# Mutations at a nanobody's interface with HscB

The target was the co-chaperone protein HscB homolog from Pseudoalteromonas atlantica.

Target sequence: MNYFALFNLTPSFDVDKAALAATYQQLQKLTHPDRFATASERDKLIALQKNAQVNDGYQVLKTPLSRAEHMLELRGVELQHEQKTMQDGAFLMQQMEWREQLDDAQHASDPLTALESLDDEVAADIKRLLSELGGFLEQSDDAANENAANLVRKLKFLFKLRHEIEIKEDALSDF

Starting nanobody, numbered sequentially along the chain: QVQLVESGGGLVQPGGSLRLSCAASGFTFSDYVMTWVRQAPGKGPEWIAVINGDGVNHRTDSTKGRFTISRDNAKNTLYLQMTSLKPEDTALYYCAKYDLERQRIDYRGPGTQVTVSS

In silico complex, binder last:
């Protein structure tokens, strides 16, 4: 399924979020099962299927990482096998060091400030990698697509780390 | 069962060289990221170098140019070539199997002591 086409968009990494949300609301109104309550069983099933596609498409298109993954899938680029080998040793070392900082943060003199500082560092790298990702996705040749796939793999590690930082911040805030 | 056994440590004079080895068993060695970590007395662990299954590697800046990580997948062995050793390199050196999915060390060896003293 091409979710850009479902939303009447040309595939692009840059998406106007407000326009996307407005299109989502319009498609929801047209396909929501409640509008088909008295329709035939066939028309109810078609509406349910279309409504599910609209919901799935919005979830994919609304965030930069899932949007980029979808663009690469549409181009036939494989993303899954790289879990076994990371091709950037410097990135791996940085992840190991940040992971240690996360695990040690509760022993800092101000644990929540330590976690905030770590999150700021990770967020800065996410911003830089998203900018580079956008550039490679515009080029669209095989080498650019492979570079984009590598950045997507790195961004998955970084978003997972940010999520774990958030979990630890929440746990410490309950004290 | 996973096993990692380090060897090649010992006492060496400043400026000397050592080659550390880590014999791996109990897993498909070539599929995994491997790393060398050192721990000096009274200090926390320090990541020295990392290498993936294809030989792509990175070394910490503090030892860059003096230490080289390598692996021989046919022999299930990880290496650390150490040159121009300094007293501050004195530490317990251990190898570790890194789990990319969990983003942490999965197993570590008992380590081999390196002591640099005049």
């Amino acid at each position: 399924m091409n979710y850009f086409a479902l939303f009447n968009l040309t595939p692009s990494f840059d998406v106007d979020k407000a326009a996307l949300a407005a299109t989502y609301q319009q498609l929801q109104k047209l396909t929501h099962p409640d509008r088909f309550a008295t329709a035939s069983e066939r028309d109810k099933l078609i509406a349910l299927q279309k409504n599910a596609q609209v919901n799935d498409g919005y979830q994919v298109l609304k965030t930069p990482l899932s949007r980029a993954e979808h663009m690469l899938e549409l181009r036939g680029v494989e993303l899954q096998h790289e879990q076994k080998t990371m091709q950037d040793g410097a990135f791996l070392m940085q992840q190991m060091e940040w992971r240690e900082q996360l695990d040690d943060a509760q022993h800092a003199s101000d644990p929540l400030t330590a976690l905030e500082s770590l999150d700021d560092e990770v967020a800065a790298d996410i911003k830089r990698l998203l900018s580079e990702l956008g550039g490679f996705l515009e080029q669209s040749d095989d080498a650019a697509n492979e570079n984009a796939a590598n950045l997507v793999r790195k961004l998955k590690f970084l978003f997972k780390l940010r999520h774990e930082i958030e979990i630890k911040e929440d746990a410490l805030s309950d004290f | 069962q996973v096993q990692l056994v380090e060897s090649g440590g010992g006492l060496v004079q400043p400026g000397g060289s050592l080659r550390l080895s880590c014999a791996a068993s109990g897993f498909t060695f070539s599929d995994y990221v491997m790393t060398w970590v050192r721990q000096a007395p009274g200090k926390g662990p320090e990541w020295i170098a990392v290498i993936n299954g294809d030989g792509v590697n990175h070394r910490t800046d503090s030892t860059k140019g003096r230490f080289t990580i390598s692996r021989d997948n046919a022999k299930n062995t990880l290496y650390l070539q150490m040159t121009s050793l300094k007293p501050e390199d004195t530490a317990l050196y251990y190898c570790a199997k890194y789990d990319l999915e969990r983003q942490r060390i999965d197993y570590r060896g008992p380590g081999t002591q390196v002591t640099v003293s005049s």

All structures and effects on binding were computed, not measured.

## The CDR3 and CDR2 loops

The first mutant, E101L in the nanobody's CDR3 (written here as E101->L), left predicted binding unchanged from the template, meaning the best design so far. Leucine rested against target E82 and kept the hydrogen bond to target K160. That bond came from the binder's backbone, which may explain why the side chain could be exchanged.

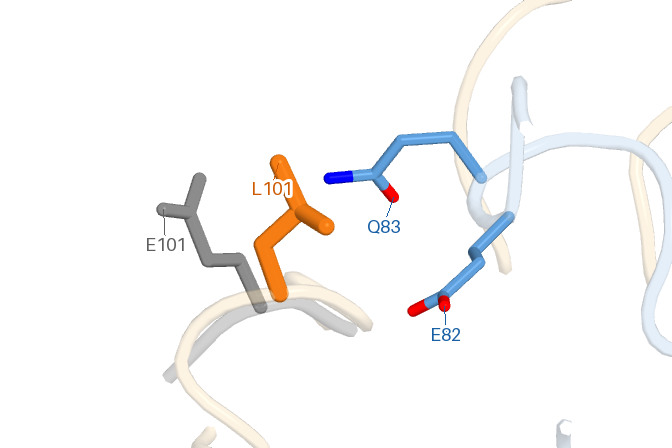
E101->L near target E82 and Q83, with the old side chain gray, the new one orange and target residues blue. Here and below, any dashes link polar atoms that lie close in one sampled model; the discussion ignores those that don't recur across predictions.

In CDR2, H58->Y gave a predicted loss. Both rings lay against target G89, A90 and M93. Glycine and alanine let a partner come close to a helix backbone, so the larger tyrosine may have fitted less well despite having the same neighbors.

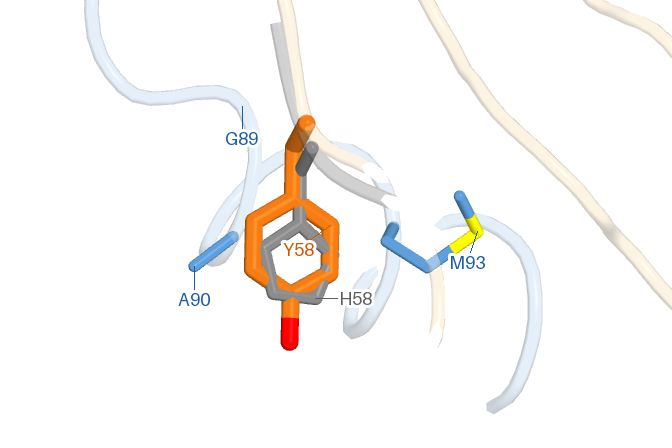
H58->Y beside target G89, A90 and M93.

H58->I brought a large predicted loss, and the nanobody could no longer be placed reliably. Alongside the tyrosine result, this suggested that the patch suited a compact, flat, polar ring better than a branched hydrocarbon or a larger ring.

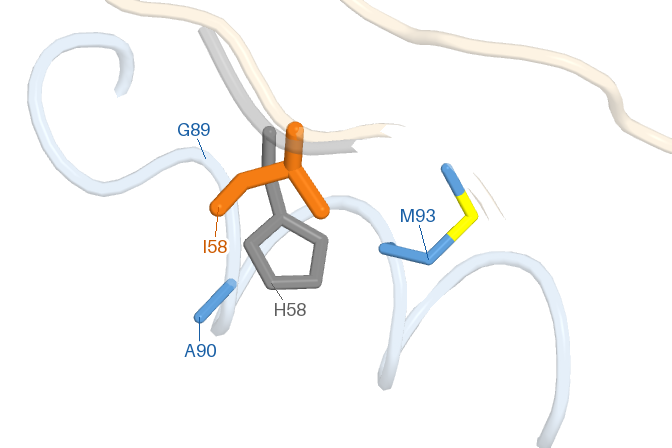
H58->I with target G89, A90 and M93.

N52->S was neutral in the prediction. Asparagine had hydrogen-bonded to the backbone of target M86, whereas serine nestled against target T85 and M86. A new backbone bond between binder D31 and target K84 may have helped offset the missing one.

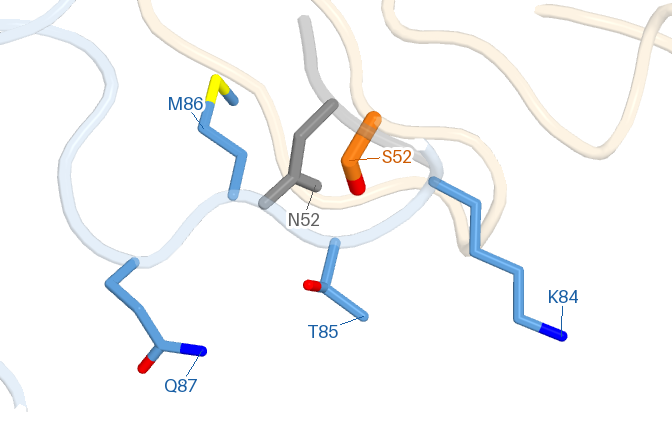
N52->S beside target K84, T85, M86 and Q87.

A large predicted loss followed Q103->Y in CDR3. Glutamine had touched target F157 and bonded to target R99 through both backbone and side chain. A rigid ring may have been too bulky there, although the mutant's placement was too uncertain to interpret.

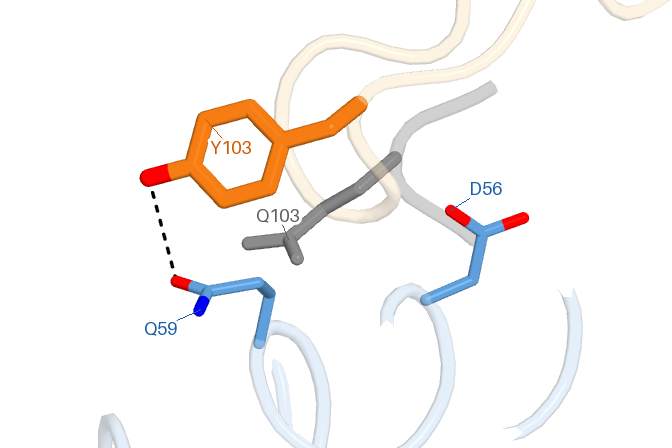
Q103->Y with target D56 and Q59, the old binder overlaid on the new pose.

N52->D produced a predicted gain and became the template. Aspartate exchanged the bond to the target M86 backbone for one to target T85. Target K84 also gained a backbone bond with binder D31 and a salt bridge with binder D54. Because the neutral serine mutant had also made the D31 bond, the T85 bond and the salt bridge were likelier explanations.

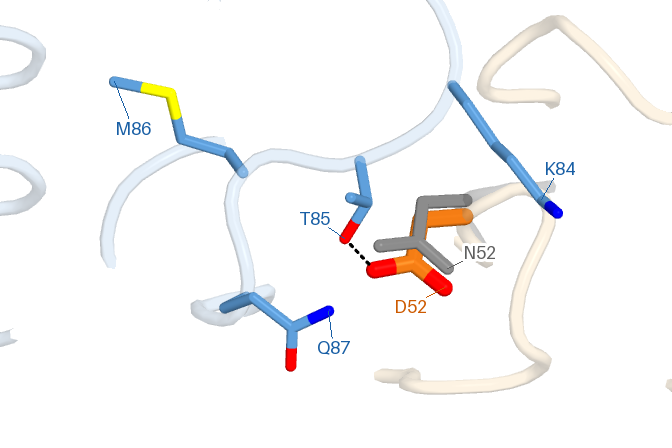
N52->D beside target K84, T85, M86 and Q87.

## CDR3 and the target helices

R104->L made no appreciable difference to predicted binding. Arginine had formed salt bridges with target D103 and E164, but sat near the positive charge of target R99. Leucine made no stable contact, so lost attraction and relieved repulsion may have balanced, perhaps helped by new contacts from binder T35 and W47 to target M96.

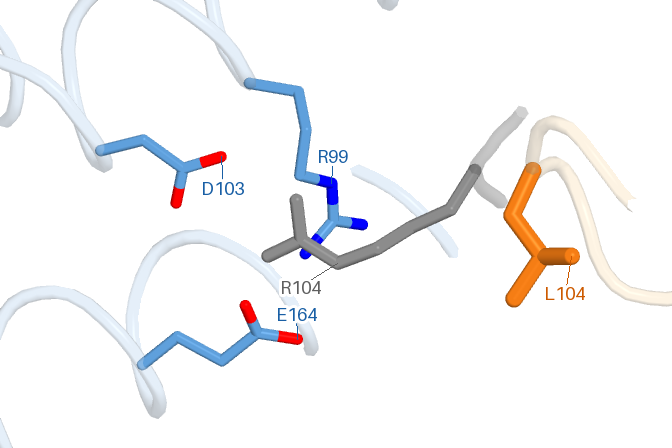
R104->L with target R99, D103 and E164.

Next door, I105->V was also predicted to be neutral. Neither side chain engaged the target steadily, so removing one methyl group probably had little to disturb.

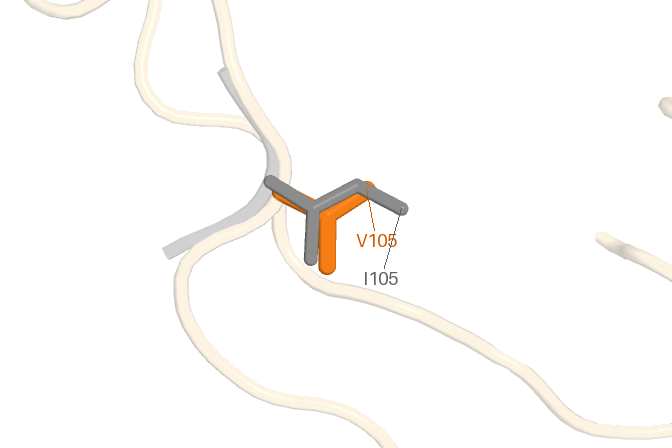
I105->V, with no target residue near enough to draw.

The prediction held level with Y98->N. Tyrosine had leaned on target M96, which asparagine only grazed. Meanwhile binder V33 and V50 picked up target M86, and the bond from binder D31 to target K84 disappeared. The aromatic ring seemed dispensable, possibly because packing elsewhere compensated.

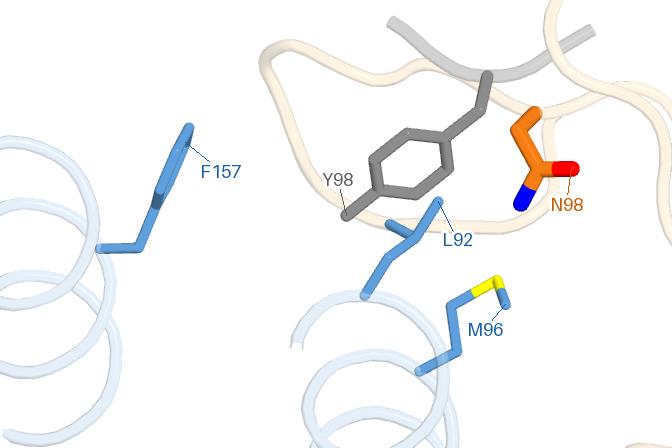
Y98->N with target L92, M96 and F157.

## CDR1 and the target loop

D31->T gave neither a predicted gain nor a loss. Threonine retained the backbone-to-backbone hydrogen bond with target K84, an interaction that did not need aspartate's charge.

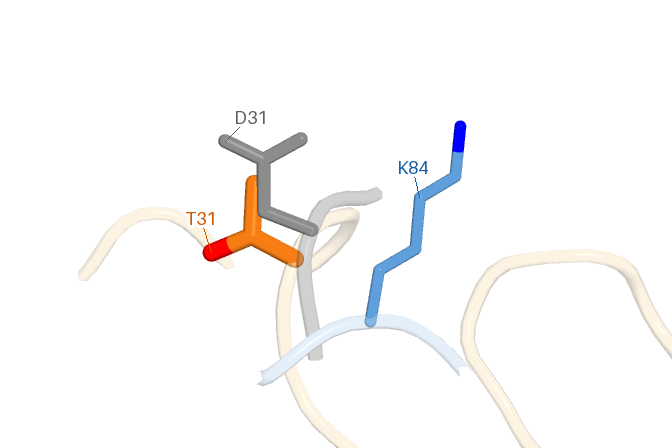
D31->T beside target K84.

At the same position, D31->Y caused a predicted loss. The K84 bond survived again, but binder D52 lost its bond to target T85, and binder V33 and W47 left target L92 and M93 for other partners. The bulky ring may have shifted the wider interface: even a position that binds through its backbone can limit side-chain size.

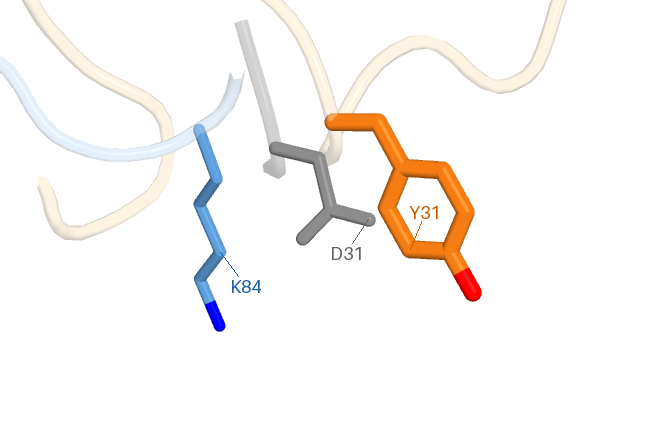
D31->Y beside target K84.

## Across CDR2 and CDR3

N57->T yielded a slight predicted gain and joined D52 in the template. Neither residue at position 57 held a steady contact with the target. Binder D54 newly touched target T85, but the contacts offered no firm explanation.

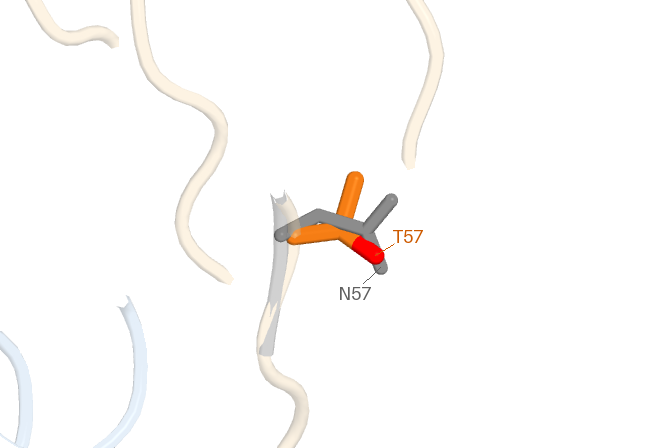
N57->T, with no target residue close enough to show.

With Q103->M came a predicted loss. Methionine kept the backbone bond to target R99 and the contact with target F157, and added target F91. It could not reproduce glutamine's side-chain bond to R99, however, and binder V33, W47 and V50 each lost a helix contact. Either change could have outweighed the added packing.

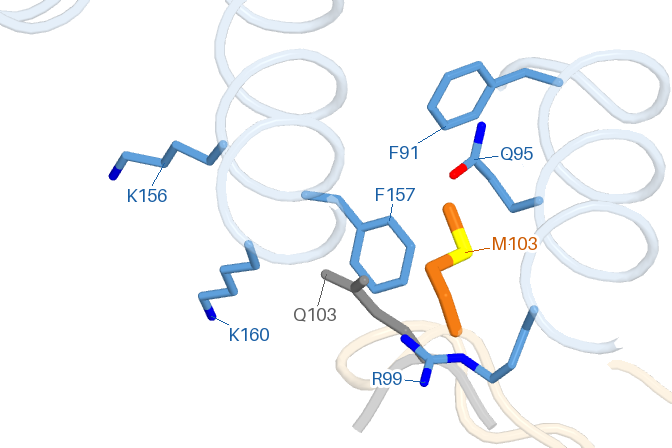
Q103->M among target F91, Q95, R99 and F157.

Y98->T delivered a predicted gain and was carried into the template. Threonine stayed against target M96, while binder V33 and V50 closed on target M86 and binder D52 bonded to its backbone. The bond from binder D31 to target K84 was given up. Asparagine had prompted a similar rearrangement on an earlier template but scarcely reached M96, so threonine may have allowed the shift while preserving that contact.

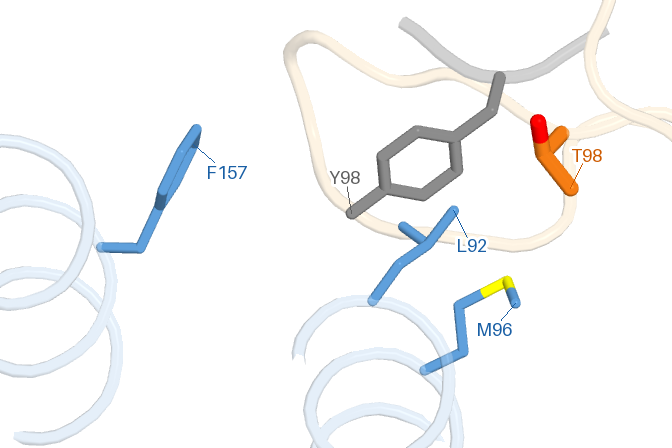
Y98->T with target L92, M96 and F157.

R104->Y led to a large predicted loss, leaving no trustworthy binding arrangement. In this template, arginine lay against target R99 while bridging to target D103 and E164. Uncharged tyrosine could not replace those salt bridges, although the earlier tolerance of leucine argued against charge as the whole explanation.

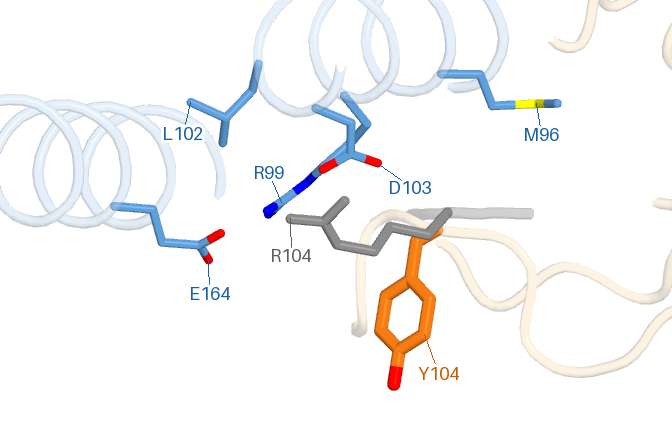
R104->Y with target R99, D103 and E164.

The charge reversal D52->K also gave a large predicted loss. Lysine contacted target Q87 and bonded to its backbone instead of that of M86. Binder V33 and V50 lost M86 too, and binder T98 left target M96. The long, positive side chain appeared to undo the arrangement that had come with T98.

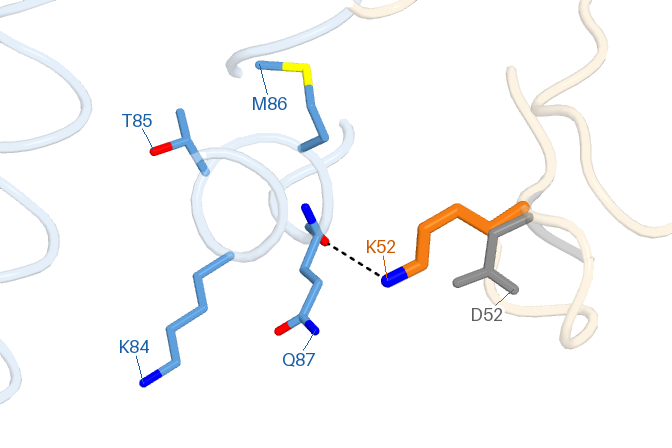
D52->K beside target K84, T85, M86 and Q87.

For R104->N, the predicted loss was large, and the nanobody's placement became unreliable. Asparagine lacked the reach and charge to bridge to target D103 and E164. Since leucine had been tested before T57 and T98 arrived, either the interface had grown more dependent on arginine or leucine suited the site in a way that tyrosine and asparagine did not.

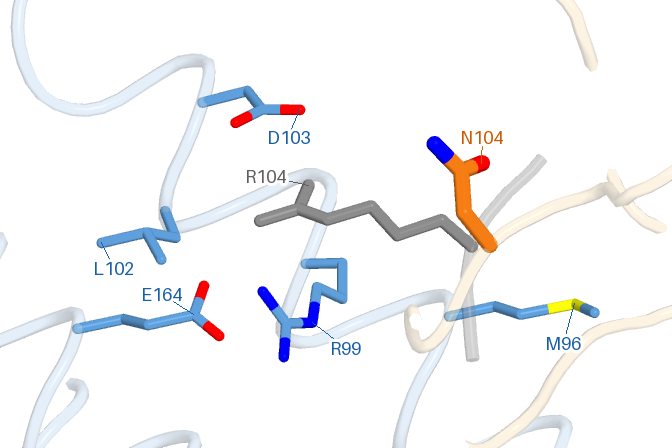
R104->N with target R99, D103 and E164.

The reversion D52->N left predicted binding about the same. Asparagine still touched target M86, without the backbone bond, and binder R108 gained a salt bridge with target E100. Aspartate stayed in the template, but its earlier advantage apparently depended on the surrounding residues.

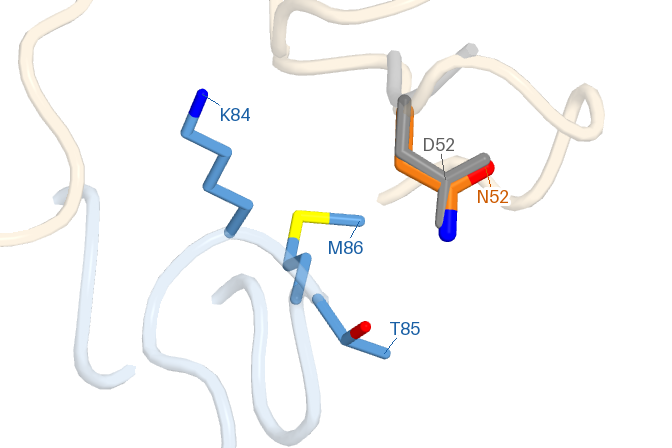
D52->N beside target K84, T85 and M86.

E101->S had no clear predicted effect. Glutamate's packing and hydrogen bond with target Q83 vanished, and serine only brushed target F157. As with leucine earlier, the side chain here seemed to matter little.

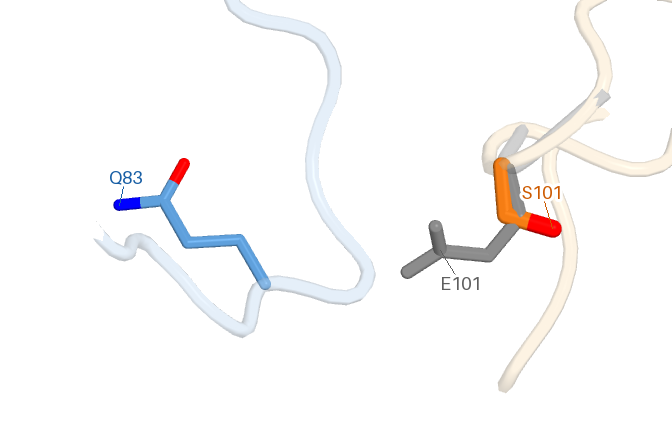
E101->S near target Q83.

## The interface as a whole

The best design carried N52->D/N57->T/Y98->T. It showed a large predicted gain over the start, with moderate confidence in the modelled interface.

Final sequence: QVQLVESGGGLVQPGGSLRLSCAASGFTFSDYVMTWVRQAPGKGPEWIAVIDGDGVTHRTDSTKGRFTISRDNAKNTLYLQMTSLKPEDTALYYCAKTDLERQRIDYRGPGTQVTVSS

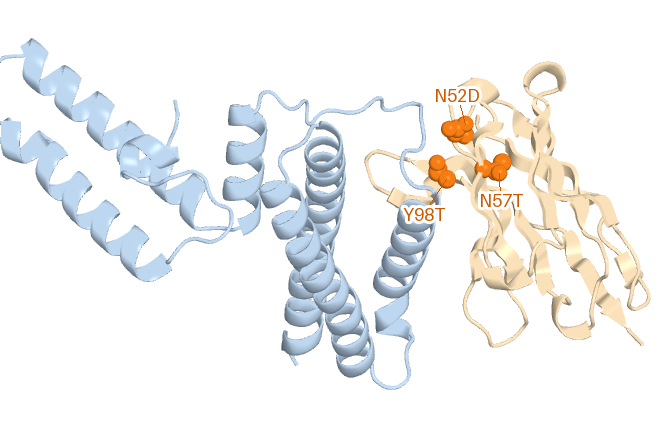
The final complex, with the target pale blue, the binder pale orange and the mutated side chains as orange spheres.

The predictions favored a binder that covered the target's methionines. Binder V33 and V50 met target M86, while binder W47 spanned target M93 and M96, although these three binder positions were never mutated. Against target M96, threonine did best at binder position 98. Histidine was preferred at position 58, over target G89, A90 and M93. Position 52, beside the target loop, suited a short polar residue such as aspartate or asparagine, and threonine at 57 added a slight, probably indirect benefit.

In CDR3, the predictions favored keeping Q103 against target F157 and R104 within reach of target D103 and E164, while binder positions 101 and 105 tolerated the changes tried. They argued against tyrosine at binder positions 31, 58, 103 and 104, as well as lysine at 52, isoleucine at 58, methionine at 103 and asparagine at 104.